The starting design was a nanobody against a YCII-related domain-containing protein from Alphaproteobacteria.

Target sequence: MTRWVVIFKDTADMLDVRARKDLRDEHVAYAKKHPELLIGGGLKPETDEDFCGALWVVEVATKAEVEELVANDPFYFPAHREFEIFTWGKLLEDQSATL

Starting nanobody: EVQLVESGGGVVQPGRSLRLSCAASGFYVFSYNMHWVRQAPGKGLEWIGNIDLYGDTNYNPSLKSLVTISRDDSTNTLYLQMNSLRAEDTAIYYCARKKYRPWGSRDRKRYWGKGTLVTVSS

Folding the sequences together gives this model.
């Protein structure tokens, strides 16, 4: 198993996707049925600004499995959202944090 | 084209309530973080509060008990309810939206209306 980080970079049109409750509910349901998606959340430049992207932390064996997780997300609209995938190393391997 | 038009200002007596409106066009108000700000005569801008896409609100702590921000997505309109008005609440009131800021953008432009004047006077 490898720990991956996915960085999503959104256009302004993604805000209209985020505002749709039906899509938000489907996105939340998708996250719940995929325990390999360990952490997920939206990113803002400041607390009082609009979302500009998202960050995922994922544990799966391959990058292709990460790409499939992204492609099947109800929030994934390639016209509104680009992504990059990185492996991620935990600096303090023996420490844990609850988010 | 993004446009914001405030209305509902006027002369009111101290202790009364007033609801201001902000009609938005060129974007959906429910998709953006929307703000109210005011400027009293001879003073700088004072942030009143905001409402985000989830409907969650935040307020300036000094005004929190006196104001409520809401919206009507069917009319694309933002509201500011002000209660227990005081002479110090005399100001021009503006609604505002920040320009969308993609990753790496340094553009901090905001869209504003012309404002609506509220005068609290006996």
């Amino acid at each position: 198993m490898t720990r991956w980080v996915v960085i999503f970079k959104d256009t302004a049109d993604m805000l209209d996707v985020r505002a749709r409750k039906d899509l938000r509910d489907e996105h939340v349901a998708y996250a719940k049925k995929h325990p390999e998606l360990l952490i997920g959340g939206g990113l803002k430049p400041e607390t009082d600004e609009d979302f500009c992207g998202a960050l995922w932390v994922v544990e799966v064996a391959t990058k292709a499995e990460v790409e499939e997780l992204v492609a099947n997300d109800p929030f994934y609209f390639p016209a509104h959202r680009e992504f990059e995938i990185f492996t991620w190393g935990k600096l303090l391997e023996d420490q844990s944090a609850t988010l | 084209e993004v446009q914001l038009v405030e209305s509902g200002g006027g002369v009111v007596q101290p202790g009364r309530s007033l609801r201001l409106s902000c009609a938005a066009s060129g974007f959906y108000v429910f998709s953006y973080n929307m703000h109210w700000v005011r400027q009293a005569p001879g003073k700088g801008l004072e942030w009143i509060g905001n409402i985000d896409l989830y409907g969650d609100t935040n307020y300036n702590p000094s005004l929190k008990s006196l104001v409520t921000i809401s919206r009507d997505d069917s009319t694309n309109t933002l509201y500011l309810q002000m209660n227990s008005l005081r002479a110090e609440d005399t100001a021009i009131y503006y609604c505002a939206r920040k320009k969308y800021r993609p990753w790496g953008s340094r553009d901090r432009k905001r869209y504003w209306g012309k404002g609506t004047l509220v005068t609290v006077s006996s």

All structures and effects on binding described here were computed, and none was tested by experiment. Residues are numbered sequentially along each chain, not by an antibody scheme.

The nanobody met the target with all three binding loops. In CDR1, Ser31 and Tyr32 lay against target Leu15, while Asn33 and His35 reached an acidic target loop spanning Glu46 to Asp50. In CDR2, Leu53 and Tyr54 shared target Phe51. CDR3 set Lys98 and Arg101 against the acidic loop, Tyr100 beside target Asp10 to Leu15, and Trp103 on the target's strands. Each variant was made from, and compared with, the best design so far, called the incumbent.

With N33R and Y100L together, predicted binding suffered badly. Binder Asn33 had hydrogen-bonded to target Asp48 and Asp50, and binder Tyr100 to the backbone of target Asp10. The variant had no reliable placement on the target, and this pairing could not separate the two effects.

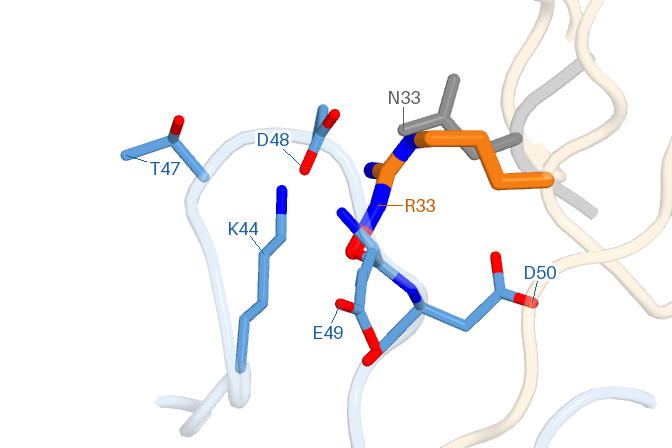
N33R near target Asp48, Glu49 and Asp50, with the old side chain in gray, the new one in orange and target residues in blue. Throughout, dashed lines are the polar contacts of just the one model drawn; the discussion ignores those that don't recur across predictions.

L53M was a probable wash for modeled binding. Methionine, similarly hydrophobic but more flexible, kept leucine's contacts with target Arg18 and Phe51 and also reached Ala19. The starting design remained the incumbent.

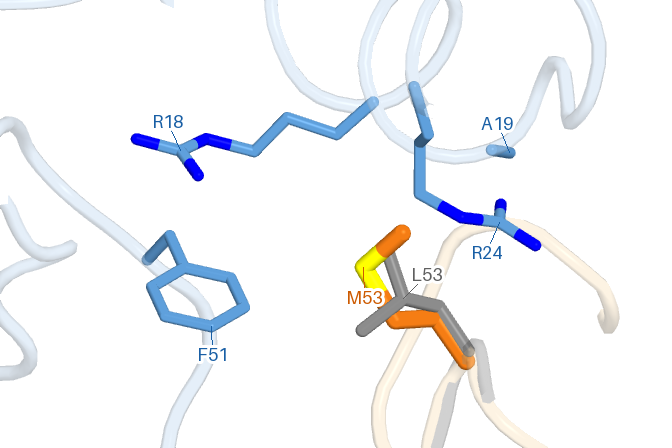
L53M beside target Arg18, Ala19, Arg24 and Phe51.

When Y54N was tried, binding dropped sharply, per the model. The CDR2 tyrosine had rested against target Arg24 and Phe51, both good partners for an aromatic ring. A small polar amide probably could not replace that surface, and no dependable complex emerged.

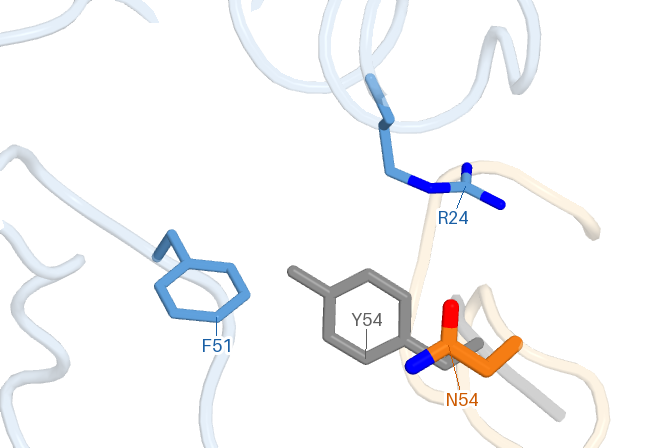
Y54N beside target Arg24 and Phe51.

Introducing R101I was predicted to lower binding greatly. The CDR3 arginine had lain along target Pro45 and formed a salt bridge with Glu49. Isoleucine offered no charge to the acidic loop, which may explain why the binding mode became uncertain.

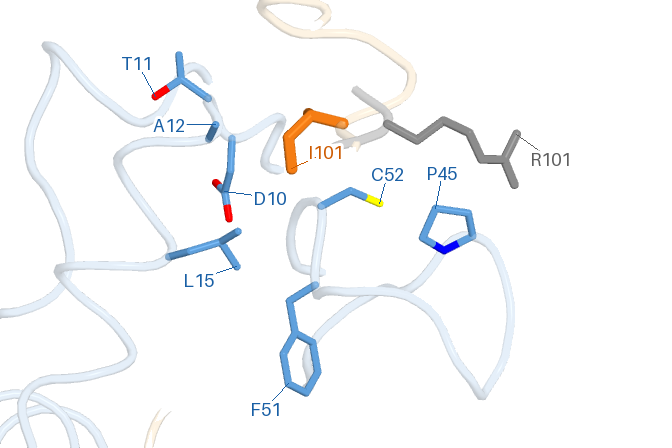
R101I with target Pro45, Phe51 and Cys52.

The Y100N substitution was computed to be highly unfavorable for binding. Besides its hydrogen bond to target Asp10, the tyrosine had covered target Thr11, Ala12 and Leu15. Asparagine can hydrogen-bond but was probably too short for either job, and the variant could not be placed with confidence.

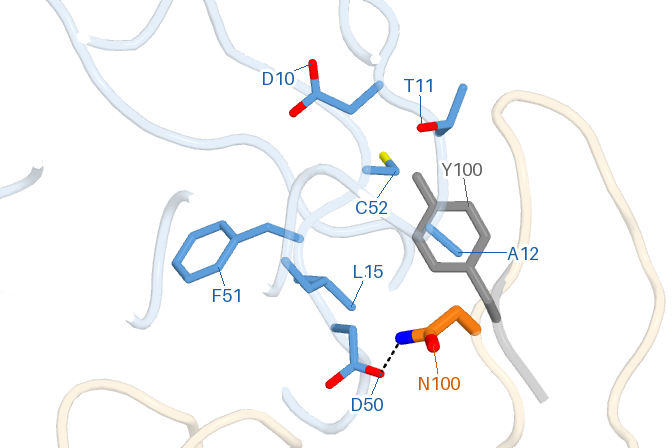
Y100N among target Asp10, Thr11, Ala12 and Leu15.

As for H35L paired with Y100L, predicted binding suffered heavily, leaving no trustworthy pose. Binder His35 had touched target Asp48 and hydrogen-bonded to its backbone, a bond that a leucine side chain cannot make. Because binder Tyr100 was replaced too, the histidine's own importance stayed unresolved.

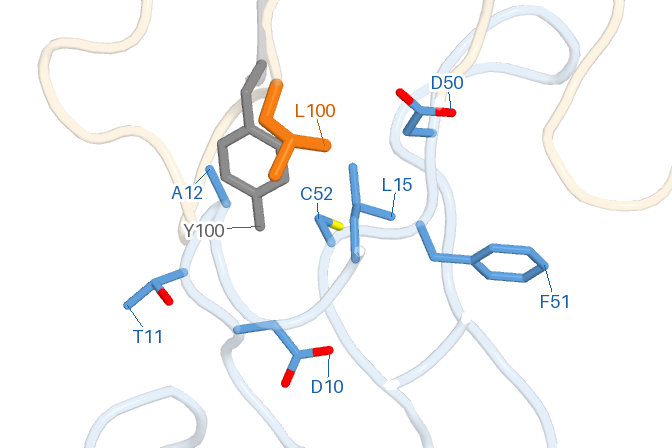
Y100L among target Asp10, Thr11, Ala12 and Leu15.

Y100G was, by prediction, a severe impairment, with no settled position on the target. Glycine removed the side chain that had lain against target Thr11, Ala12 and Leu15, and may also have loosened CDR3.

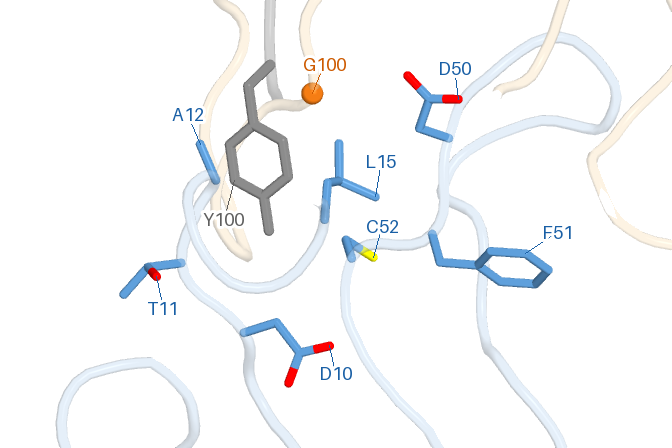
Y100G with target Asp10, Thr11, Ala12 and Leu15.

With K98L, modeled binding fell steeply, and the pose became unreliable. The CDR3 lysine had formed salt bridges with target Asp48 and Glu49. Leucine retained hydrocarbon bulk, but those carboxylates presumably needed a positive partner.

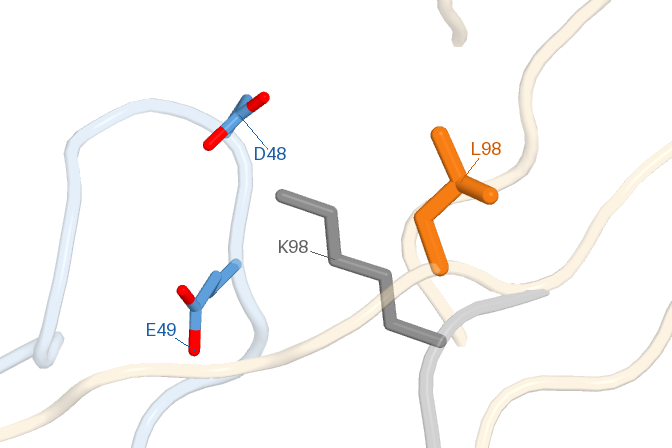
K98L, laid onto the earlier design's pose, beside target Asp48 and Glu49.

Introducing Y100I was expected to weaken binding greatly, and it yielded no convincing complex. Isoleucine might seem suited to target Ala12 and Leu15, but hydrophobicity apparently could not stand in for tyrosine's flat ring and hydroxyl.

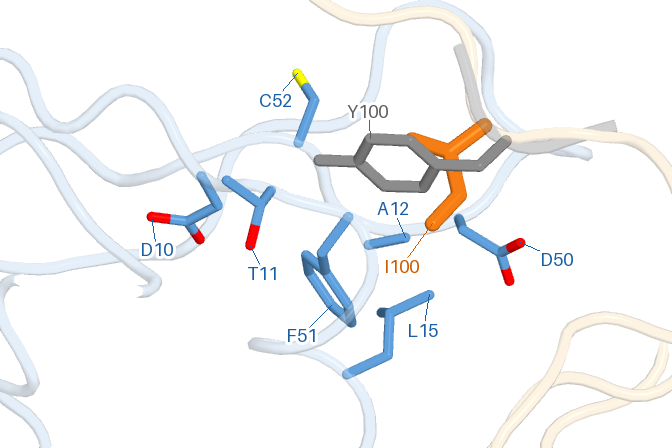
Y100I near target Asp10, Thr11, Ala12 and Leu15.

Y100E came out strongly unfavorable for predicted binding, again without a credible pose. Glutamate lacked the ring and would bring negative charge toward an already acidic surface. Since uncharged replacements also fared badly, losing the tyrosine was the likelier common cause.

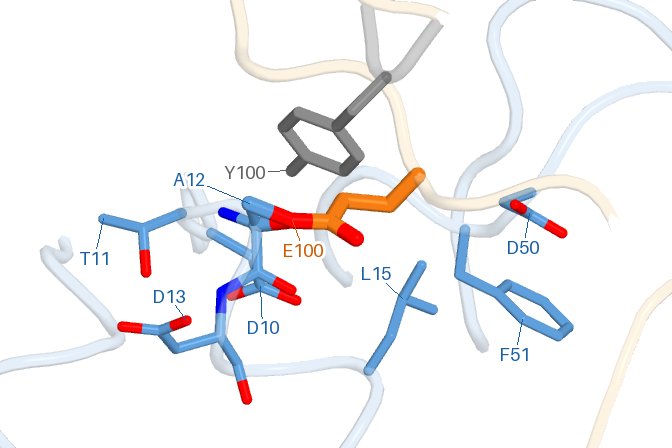
Y100E near target Asp10, Asp13, Leu15 and Asp50.

In the case of W103I, predicted binding improved. Tryptophan had contacted target Ile7, Lys9, Leu43 and Cys52 and hydrogen-bonded to the Cys52 backbone, whereas isoleucine kept only the packing against Lys9 and Cys52. Elsewhere, binder Arg108 gained a salt bridge to target Glu46, and binder His35 stopped packing against target Asp48. The smaller side chain may have let CDR3 settle differently, though its own contacts did not explain the gain. This variant became the incumbent.

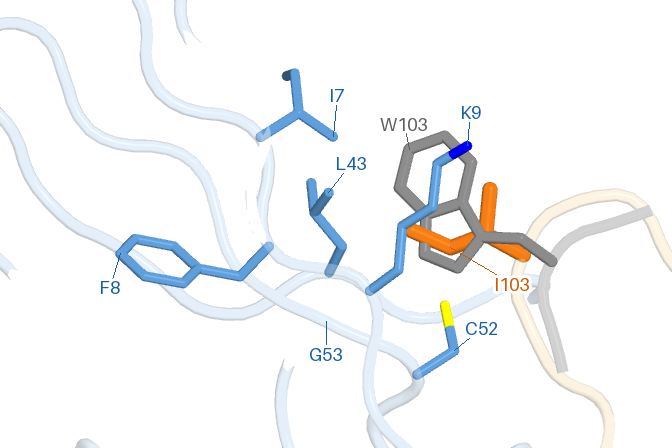
W103I against target Ile7, Lys9, Leu43 and Cys52.

N33V with L53M was a probable improvement in modeled binding. Binder Val33 gave up the hydrogen bond to target Asp48 but kept the one from its own backbone to target Asp50. Binder Met53 touched target Arg24 as well as Arg18 and Phe51. Binder Phe30 also met target Ala19, and binder Tyr100 gained a hydrogen bond to the backbone of target Thr11. L53M alone had changed little on the earlier background, hinting at a role for valine or the combination, but N33V was never isolated. Both substitutions were carried forward alongside W103I.

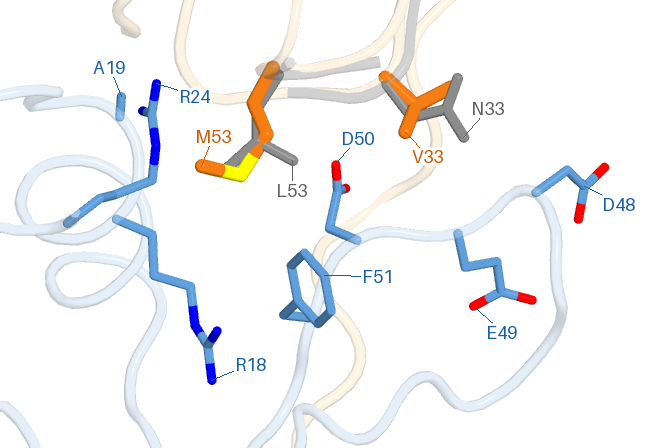
L53M and N33V with target Arg18, Arg24, Asp48, Asp50 and Phe51.

When Y54A and I103Y were tried together, binding dropped sharply, per the model, and the pose was left in doubt. The first removed the ring lying against target Arg24 and Phe51, and the second put a bulky ring where isoleucine had met target Lys9 and Cys52. Either or both could have been responsible.

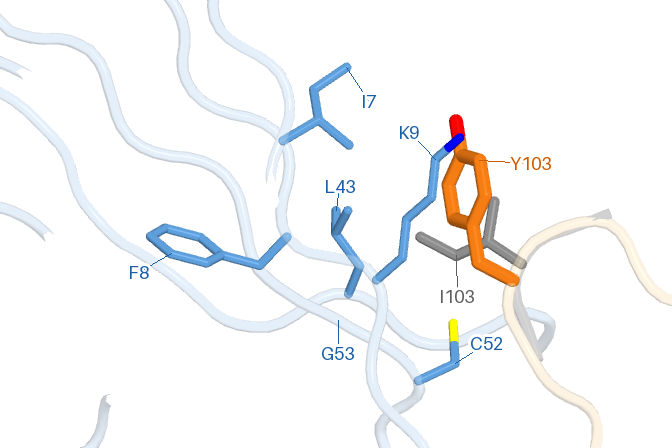
I103Y beside target Ile7, Lys9, Leu43 and Cys52.

Introducing R101K was predicted to lower binding greatly, with no secure placement. Lysine preserved the charge, so this result and R101I together suggested that target Pro45 and Glu49 called for arginine's longer reach or its flat guanidinium group.

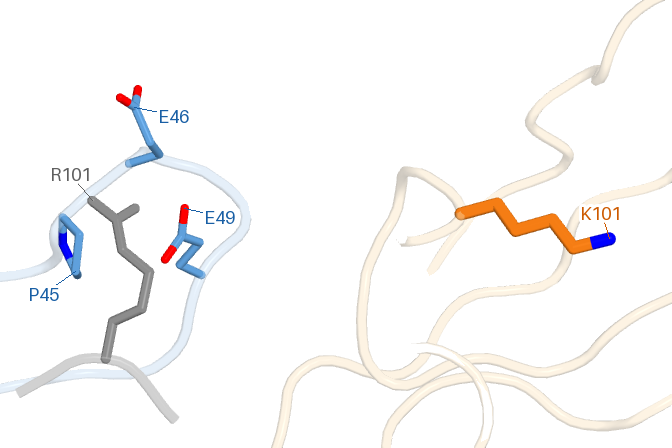
R101K, laid onto the earlier design's pose, near target Pro45, Glu46 and Glu49.

The I103F substitution was unfavorable for computed binding. Phenylalanine kept contact with target Lys9 and regained Ile7 and Leu43, but lost Cys52. Like tryptophan, it spread farther over the strands yet ranked below isoleucine, suggesting that a compact aliphatic shape fitted better.

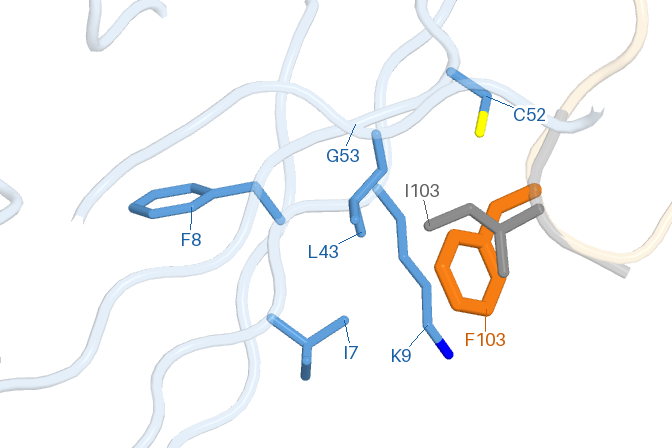
I103F against target Ile7, Lys9, Leu43 and Cys52.

With F30M, predicted binding was essentially unaffected. Methionine took over the CDR1 contact with target Ala19, while binder Tyr100 lost its hydrogen bond to target Thr11 at no evident cost. The incumbent kept its phenylalanine.

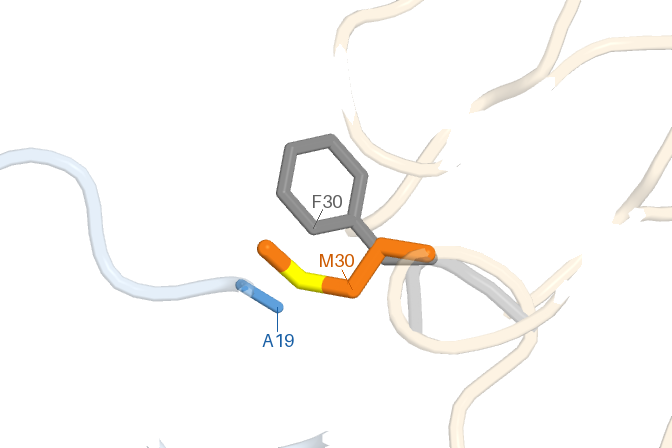
F30M beside target Ala19.

D52E was a probable improvement, according to the model. The CDR2 aspartate had made no consistent contact, and the longer glutamate only grazed target Lys44 and Thr47. Next door, binder Met53 gained contacts with target Leu15 and Ala19, and binder Tyr54 hydrogen-bonded to the backbone of target Arg18. The benefit may therefore have been indirect, through a shift in CDR2. This variant became the incumbent.

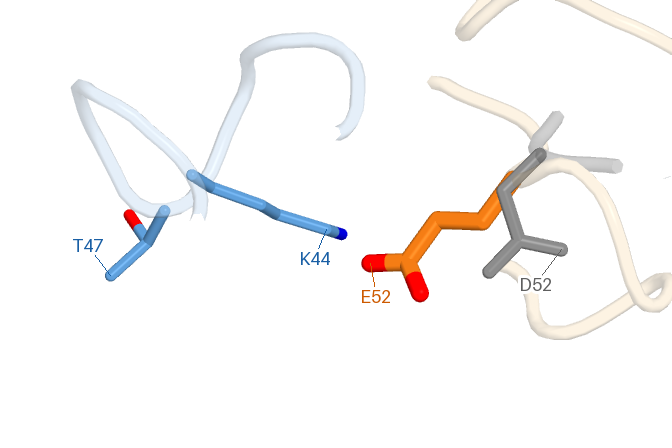
D52E near target Lys44 and Thr47.

The best design overall combined N33V, D52E, L53M and W103I, and its predicted binding was far better than that of the start.

Final nanobody: EVQLVESGGGVVQPGRSLRLSCAASGFYVFSYVMHWVRQAPGKGLEWIGNIEMYGDTNYNPSLKSLVTISRDDSTNTLYLQMNSLRAEDTAIYYCARKKYRPIGSRDRKRYWGKGTLVTVSS

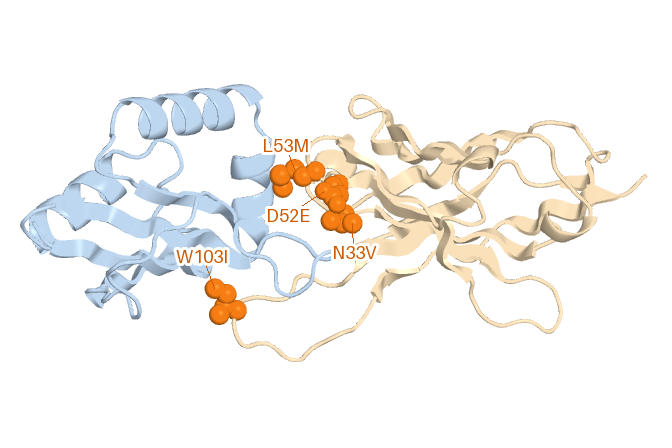
The final complex, with the target in pale blue, the nanobody in pale orange and the side chains that differ from the start as orange spheres.

Taken together, the predictions favored a binder that answered the target's acidic loop with positive charge: Lys98 toward target Asp48, and specifically arginine at 101 toward target Pro45 and Glu49. They also favored two binder tyrosines that combined packing with hydrogen bonds, Tyr100 against target Asp10 to Leu15 and Tyr54 against target Arg18 and Arg24. Every variant that altered one of these four binder positions fared far worse.

Around that core, the predictions preferred isoleucine to an aromatic ring at binder position 103, valine at 33 together with methionine at 53, and glutamate over aspartate at 52, while position 30 accepted either phenylalanine or methionine. They argued against neutralizing the basic pair, shrinking either tyrosine, or adding bulk against the target's strands merely to touch more of them.